Researcher: The surface this nanobody covers is a patch of beta strands and adjoining loops on an IS110 family transposase from Cellvibrionaceae.

Target sequence: MNTTTAAHIDRSERNVGIDIGKSTLDVCIFELDVYLQYPNTTEGIRELIKKLSRYNLTRILVEATGGYERGLVEVCAEKELPVIIVQPT

Starting nanobody: EVQLVESGGGLVQPGGSLTLSCAASGSRDKIKKMAWYRQAPGKKRELVAGIMAETVAFYMDSVKGRFTISRDNAKNSVYLQMNSLRAEDTAVYYCAALANIDGIIPTYWGQGTLVTVSS

In silico complex, binder last:
């Protein structure tokens, strides 16, 4: 038995947090100290998903923001990504 | 510039509890994530828990259910409640803050606080 796939996809679990603003998505990959920012638009969401496609995503955590999260959540659902919506406190 | 000051470390028996605190000072920084890391002797520094916004928290698997991270955004402070401590949790714990300053993303580190879990 033998697998050789580790070289193309980072197989380590990655947890992503996204802070949704009206016009921006602030994104952290917690395990990597990576911070990224994308516009909260259809194109920005597409580019974010493309960036994330290289990782073994365990969870994408999103705080509910009164509807501004809808675009991202809909694309994540369409792509079967593990999005979880948490409520602000 | 951000300065981070940790407190709360110490010696504790297995099964015991400690609360670590980290206060951020500095007047105009936009902190995006706060986190706790730890480094045991002879090992690489590793992320223990991180938090962004008020409720978006991450935990490494070995601490899930035992550790809780929380954040007071008004005070730029983060806390780590550590319960059910084990010898493997012995390490220097570091507070870290990630800020976005016009696309430059510096990470600020505290000095560390020692946690020793031993009989």
């Amino acid at each position: 038995m033998n697998t050789t796939t580790a070289a193309h996809i980072d197989r380590s679990e990655r947890n992503v947090g996204i802070d949704i603003g009206k016009s921006t998505l602030d994104v952290c990959i917690f395990e990597l100290d990576v911070y990224l920012q994308y516009p909260n638009t259809t194109e920005g969401i597409r580019e974010l998903i493309k960036k994330l496609s290289r990782y073994n995503l365990t969870r994408i955590l999103v705080e509910a923001t009164g509807g501004y999260e809808r675009g991202l959540v809909e694309v994540c659902a369409e792509k079967e990504l593990p999005v979880i919506i948490v409520q602000p406190t | 510039e951000v300065q981070l000051v940790e407190s709360g470390g110490g010696l504790v028996q297995p099964g015991g509890s400690l609360t670590l605190s980290c206060a951020a000072s500095g007047s105009r920084d936009k902190i995006k994530k706060m986190a706790w890391y730890r480094q045991a002797p002879g090992k690489k520094r590793e992320l223990v828990a991180g938090i962004m916004a008020e409720t978006v928290a991450f935990y490494m698997d070995s601490v899930k259910g035992r550790f809780t991270i929380s954040r007071d955004n008004a005070k730029n402070s983060v806390y780590l409640q550590m319960n059910s401590l084990r010898a493997e949790d012995t390490a220097v714990y570091y507070c870290a803050a990630l800020a976005n300053i016009d696309g430059i993303i510096p990470t600020y580190w505290g000095q560390g606080t020692l946690v020793t879990v031993s009989s």

What lies in that patch?

Modeller: The target's Cys28, Phe30 and Leu61 form a nonpolar centre, bordered by Tyr35 and the acidic Asp19, Asp26, Asp33 and Glu63. Numbering is sequential along each chain, with no antibody scheme. All structures and binding effects here are computed rather than measured.

Researcher: What does I51A+M52N in CDR2 do?

Modeller: Computed binding goes down sharply, and the mutant has no reliable pose. The binder's Met52 originally rests on target Gly17, Cys28 and Phe30, while its Ile51 only grazes Phe30. A short, polar asparagine probably suits that surface poorly, though the two substitutions cannot be separated.

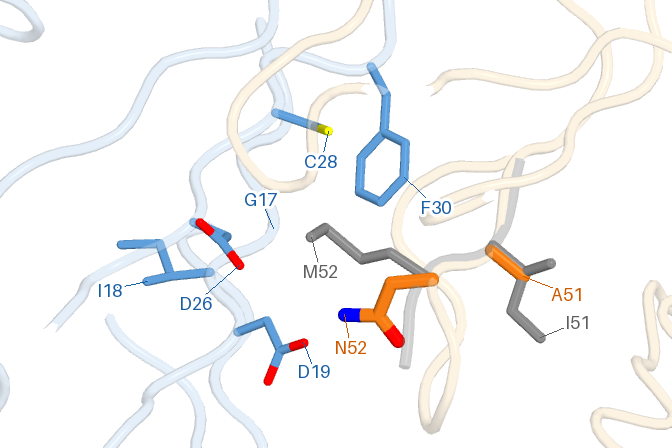
I51A+M52N laid onto the earlier pose near target Gly17, Cys28 and Phe30, with old side chains gray, new ones orange and target residues blue. The close-ups each come from a single predicted structure, whose polar contacts are dashed; the text follows the consensus of the predictions, so the two can differ.

Researcher: And N100V in CDR3?

Modeller: It scores far above the start and becomes the baseline, the design that subsequent mutants build on. Both side chains lie against target Tyr35, but a nonpolar one may suit the ring better than an amide does. In CDR2, Met52 also gains contact with target Ile18 and Asp19, and Ala53 with that same aspartate.

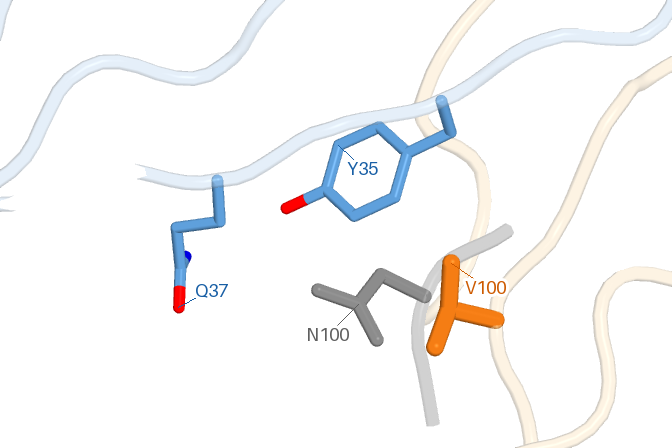
N100V beside target Tyr35 and Gln37.

Researcher: How does G50D+T107S fare?

Modeller: It is predicted to destabilize the complex severely, leaving no dependable pose. Gly50 in CDR2 just brushes target Phe30, as Thr107 in CDR3 does target Asp33. Burying a carboxylate beside the phenyl ring could be costly, but the serine may contribute too.

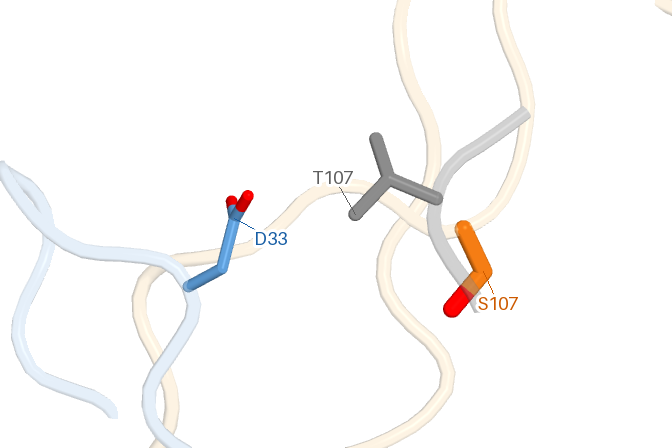
T107S laid onto the earlier pose, next to target Asp33.

Researcher: What about K33Y in CDR1?

Modeller: Computed binding goes down. In the baseline, the binder's Lys33 lies across target Cys28 and Phe30 and hydrogen bonds to the backbone of Phe30 and Leu32. Tyrosine keeps the packing but loses those bonds, a likely reason for the drop. The CDR2 contacts with target Ile18 and Asp19 also disappear.

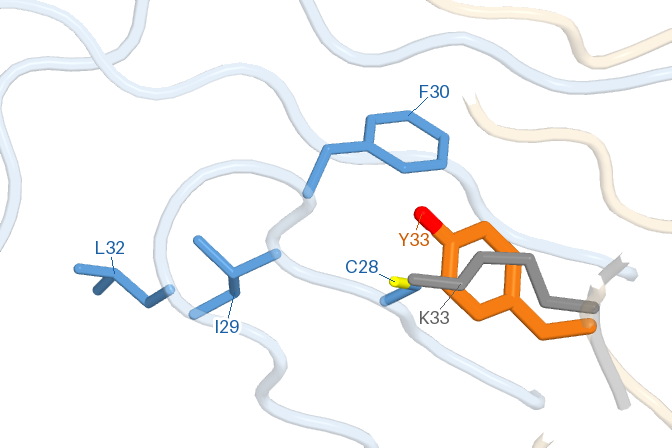
K33Y with target Cys28, Ile29, Phe30 and Leu32.

Researcher: And tyrosine one position earlier, K32Y?

Modeller: That scores far below the baseline. The binder's Lys32 forms a salt bridge with target Asp26 and leans on Tyr35, whereas the mutant cannot be placed with confidence. Lost positive charge, added bulk or both may be responsible.

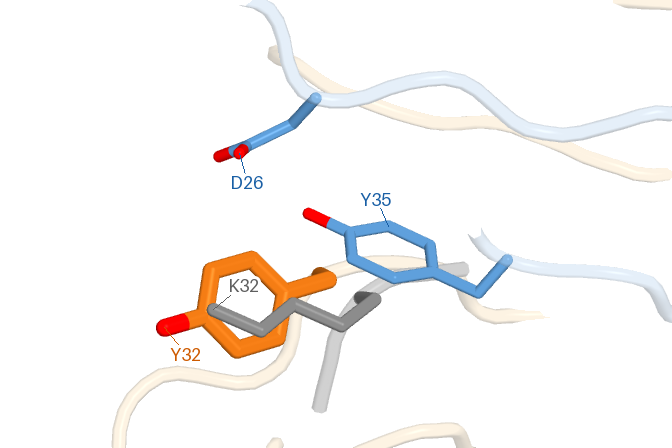
K32Y near target Asp26 and Tyr35.

Researcher: What happens with T107Y in CDR3?

Modeller: The prediction is a less stable complex. Threonine hardly reaches target Asp33, while tyrosine presses against it. More contact need not help: the ring may screen the carboxylate from water without offering a compensating hydrogen bond.

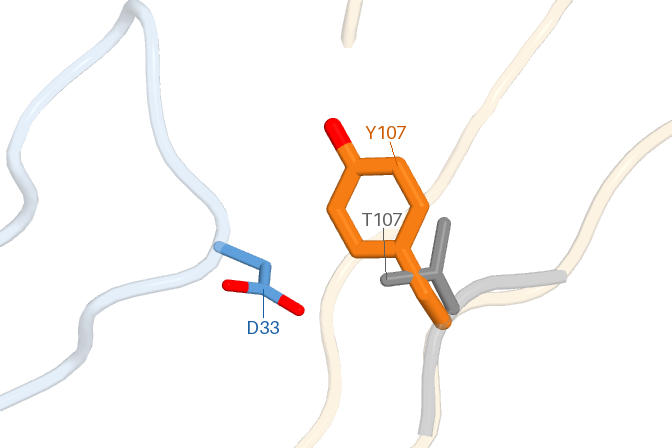
T107Y beside target Asp33.

Researcher: Back in CDR1, what does K33P give?

Modeller: A large fall in computed binding. Proline still meets target Cys28 and Phe30 and adds Tyr35, but it cannot donate lysine's hydrogen bonds, and it may constrain the loop. New hydrogen bonds from the binder's Tyr37 and Ala53 apparently do not compensate.

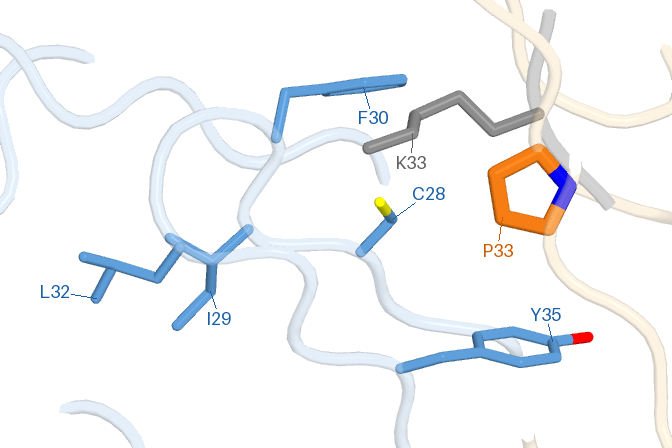
K33P among target Cys28, Phe30, Leu32 and Tyr35.

Researcher: How about I51W in CDR2?

Modeller: It scores far lower, with no trustworthy pose. Isoleucine makes only glancing contact with target Phe30, so the contacts explain little. The large indole might disturb the nanobody's own packing beneath CDR2.

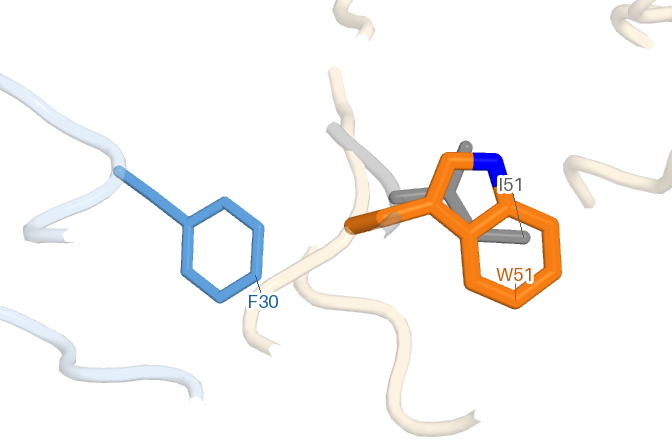
I51W laid onto the earlier pose, near target Phe30.

Researcher: And K33I?

Modeller: Computed binding drops steeply, and no convincing pose emerges. Isoleucine offers hydrocarbon for target Cys28 and Phe30, but no amine for the target backbone. Together with tyrosine and proline, it suggests that nonpolar contact alone is insufficient at binder position 33.

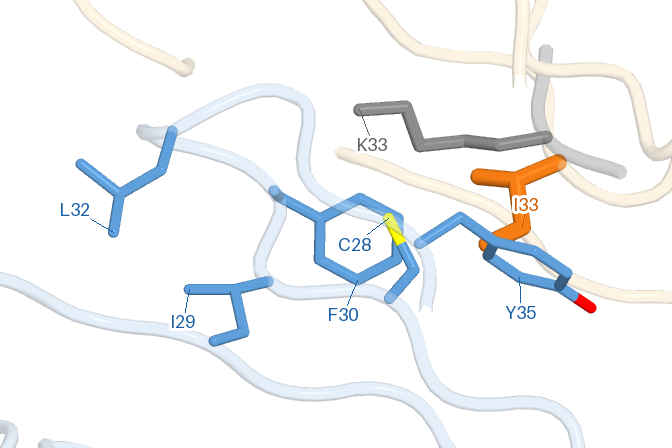
K33I with target Cys28, Ile29, Phe30 and Leu32.

Researcher: What does P106T in CDR3 do?

Modeller: It is predicted to stabilize the complex, and joins N100V in the baseline. Neither residue touches the target consistently, and the binder's Met52 and Ala53 actually lose their packing against target Asp19. The contacts do not explain the gain, although removing proline might let CDR3 settle more comfortably.

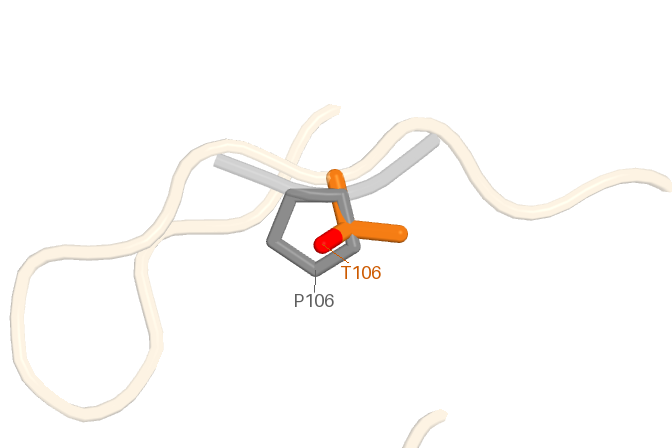
P106T, with no target residue close enough to be drawn.

Researcher: What about E54K+T55G in CDR2?

Modeller: Computed binding goes up, and both substitutions are carried forward. The binder's Glu54 has no lasting target contact, but Lys54 lies against target Asp19, bonds to it through its own backbone, and hydrogen bonds to the backbone of target Ile20. Gly55 gives up threonine's hydrogen bond to target Glu63 and its contact with Pro88, while binder Ala53 gains a backbone bond to Asp19. Removing a negative charge may ease the approach to this acidic edge, and glycine may help the loop turn, but neither effect is isolated.

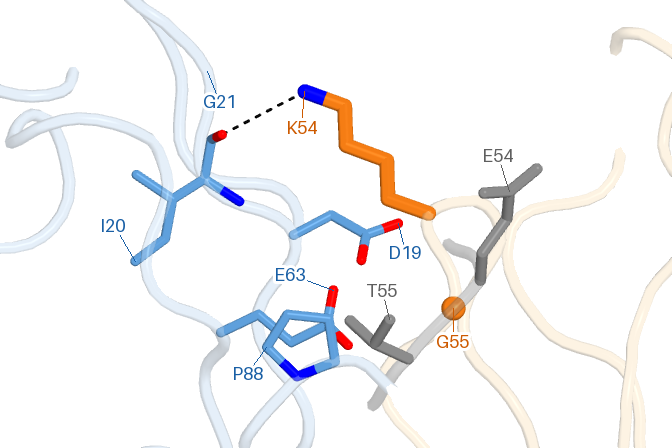
E54K+T55G near target Asp19, Ile20, Glu63 and Pro88.

Researcher: How does K54H+L98Y, spanning CDR2 and CDR3, compare?

Modeller: It scores far below the new baseline. Binder His54 keeps the backbone bond to target Asp19 but loses the bond to Ile20. Binder Tyr98 retains leucine's contact with target Asp33 and adds a hydrogen bond. Meanwhile, the binder's Lys33 loses its bonds to the backbone of target Ile29, Phe30 and Leu32. That may be the main cost, though neither substitution can be blamed alone.

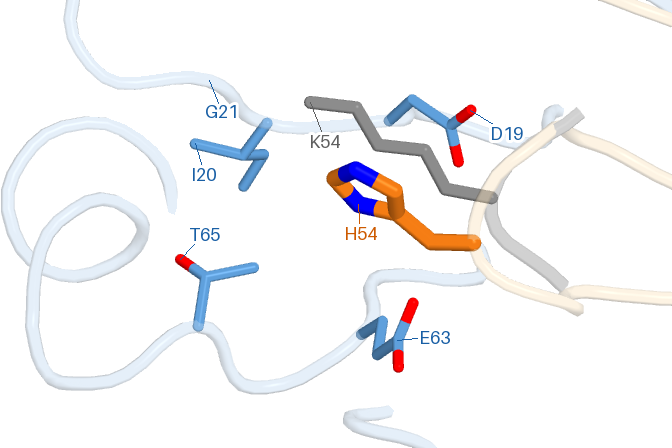
K54H with target Asp19, Ile20 and Glu63.

Researcher: And V100A?

Modeller: Computed binding is essentially unchanged, so valine stays. Alanine still touches target Tyr35. This suggests that valine's advantage over asparagine owes more to being nonpolar than to its size.

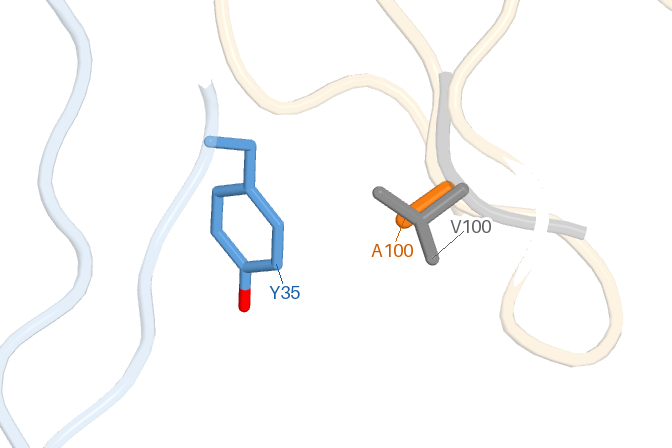
V100A beside target Tyr35.

Researcher: What comes of A53R+F58V in CDR2?

Modeller: The pair is predicted to destabilize the complex greatly. Binder Arg53 keeps alanine's backbone bond to target Asp19, and binder Val58 meets target Asn15, Phe30 and Leu61, as phenylalanine does. Valine probably fills that space less fully, but arginine may carry its own cost. The framework's Asp61 also comes near target Glu13, a like charge.

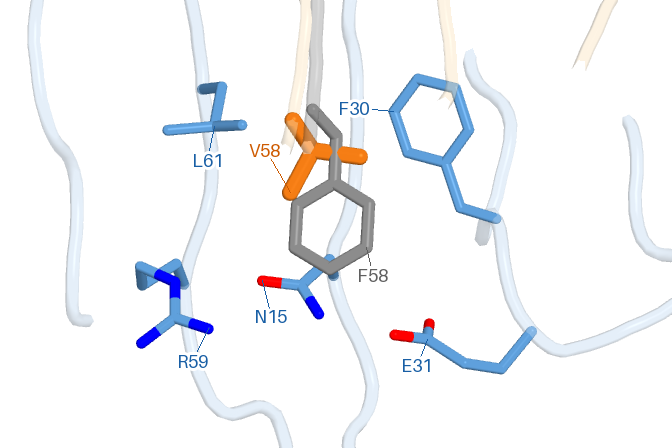
F58V among target Asn15, Phe30 and Leu61.

Researcher: What does L98H do by itself?

Modeller: Computed binding goes down a long way. Leucine rests against target Asp33; histidine does too, adding a bond to its backbone and contact with Tyr35. The binder's Lys33, however, trades its bonds to the target backbone for a salt bridge with Asp33. Both mutants that replace Leu98 lose those bonds, so leucine may help keep the lysine in place.

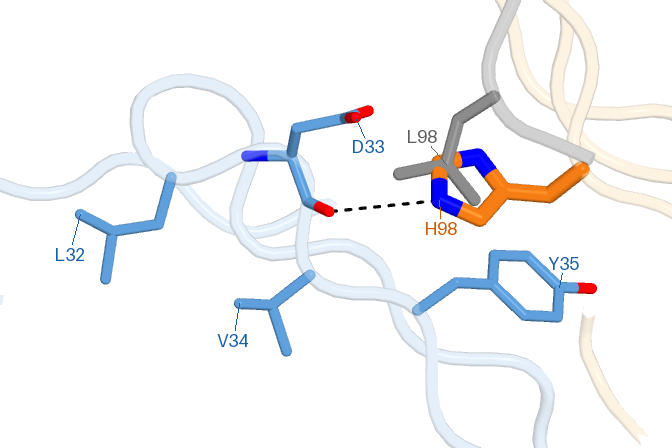
L98H with target Leu32, Asp33, Val34 and Tyr35.

Researcher: And K54G?

Modeller: It scores about level with the baseline, which keeps lysine. Glycine loses the packing against target Asp19 and the bond to Ile20, yet preserves its backbone bond to Asp19. The lysine side chain therefore seems dispensable, and the earlier gain may reflect removing glutamate, introducing Gly55, or both.

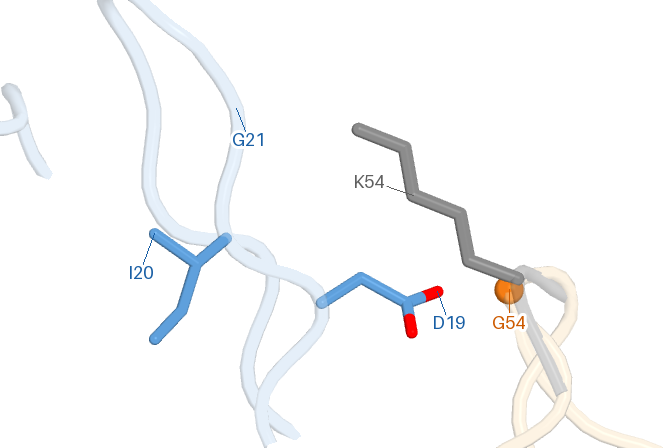
K54G near target Asp19, Ile20 and Gly21.

Researcher: How about I51Y+A53R?

Modeller: This mutant scores below the baseline. Binder Tyr51 skims target Phe30, as isoleucine does, and also Thr89, while binder Arg53 retains the backbone bond to target Asp19. Such similar contacts leave the drop unexplained, though larger side chains might crowd CDR2.

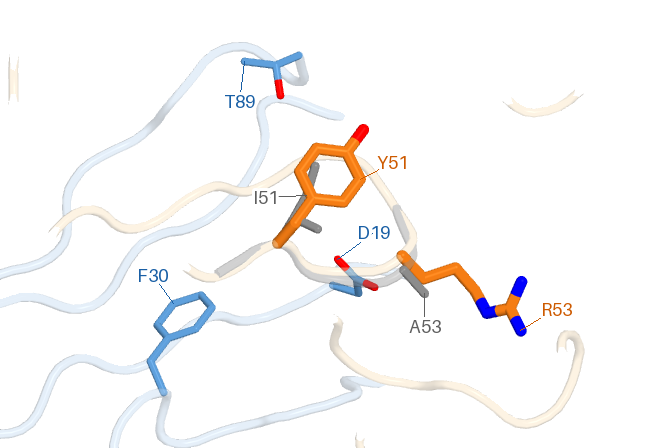
I51Y+A53R with target Asp19, Phe30 and Thr89.

Researcher: What is the effect of G50Y+G55A?

Modeller: Strong destabilization is predicted. Where glycine scarcely meets target Phe30, binder Tyr50 presses on Gly17, Phe30 and Leu61. Binder position 55 exchanges faint contacts with target Asp19 and Glu63 for one with Thr89. The pose shifts, and binder Lys33 loses its bonds to the backbone of target Ile29 and Leu32. Tyrosine may act as a wedge, although alanine could also alter the turn.

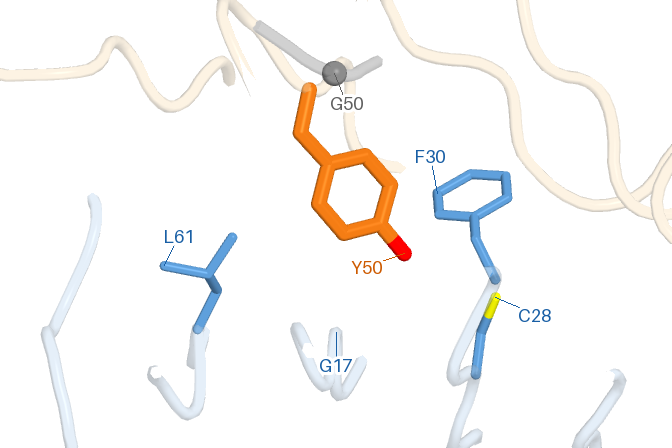
G50Y with the old binder laid onto the new pose, near target Gly17, Cys28, Phe30 and Leu61.

Researcher: Which design is best overall?

Modeller: The one carrying E54K+T55G+N100V+P106T. Its computed binding is far above the start's, and its interface is predicted with confidence.

Its sequence: EVQLVESGGGLVQPGGSLTLSCAASGSRDKIKKMAWYRQAPGKKRELVAGIMAKGVAFYMDSVKGRFTISRDNAKNSVYLQMNSLRAEDTAVYYCAALAVIDGIITTYWGQGTLVTVSS

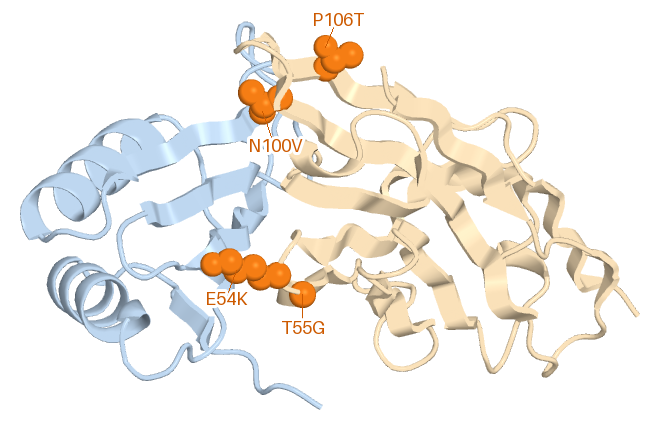
The whole final complex, with the target pale blue, the binder pale orange and side chains that differ from the start as orange spheres.

Researcher: So what does this target want from a binder?

Modeller: The predictions favor nonpolar cover for target Cys28, Phe30 and Leu61, supplied by the binder's Leu47, Met52, Val56 and Phe58. They favor lysine at binder position 33, combining packing with hydrogen bonds to the target backbone, and leucine at 98, which seems to support those bonds. Lysine is also preferred to tyrosine at 32.

At the edges, they favor a small nonpolar residue at binder position 100 against target Tyr35, and a CDR2 backbone that reaches target Asp19, with lysine or glycine at 54 alongside Gly55. Threonine is preferred to proline at 106, despite making no steady contact.

They disfavor tryptophan at binder position 51 and tyrosine at 107. Paired substitutions also caution, less conclusively, against charge or bulk at 50, a short polar residue at 52, arginine at 53 and a smaller side chain at 58. Above all, new contacts are not predicted to pay when they come at the expense of Lys33's bonds to the target backbone.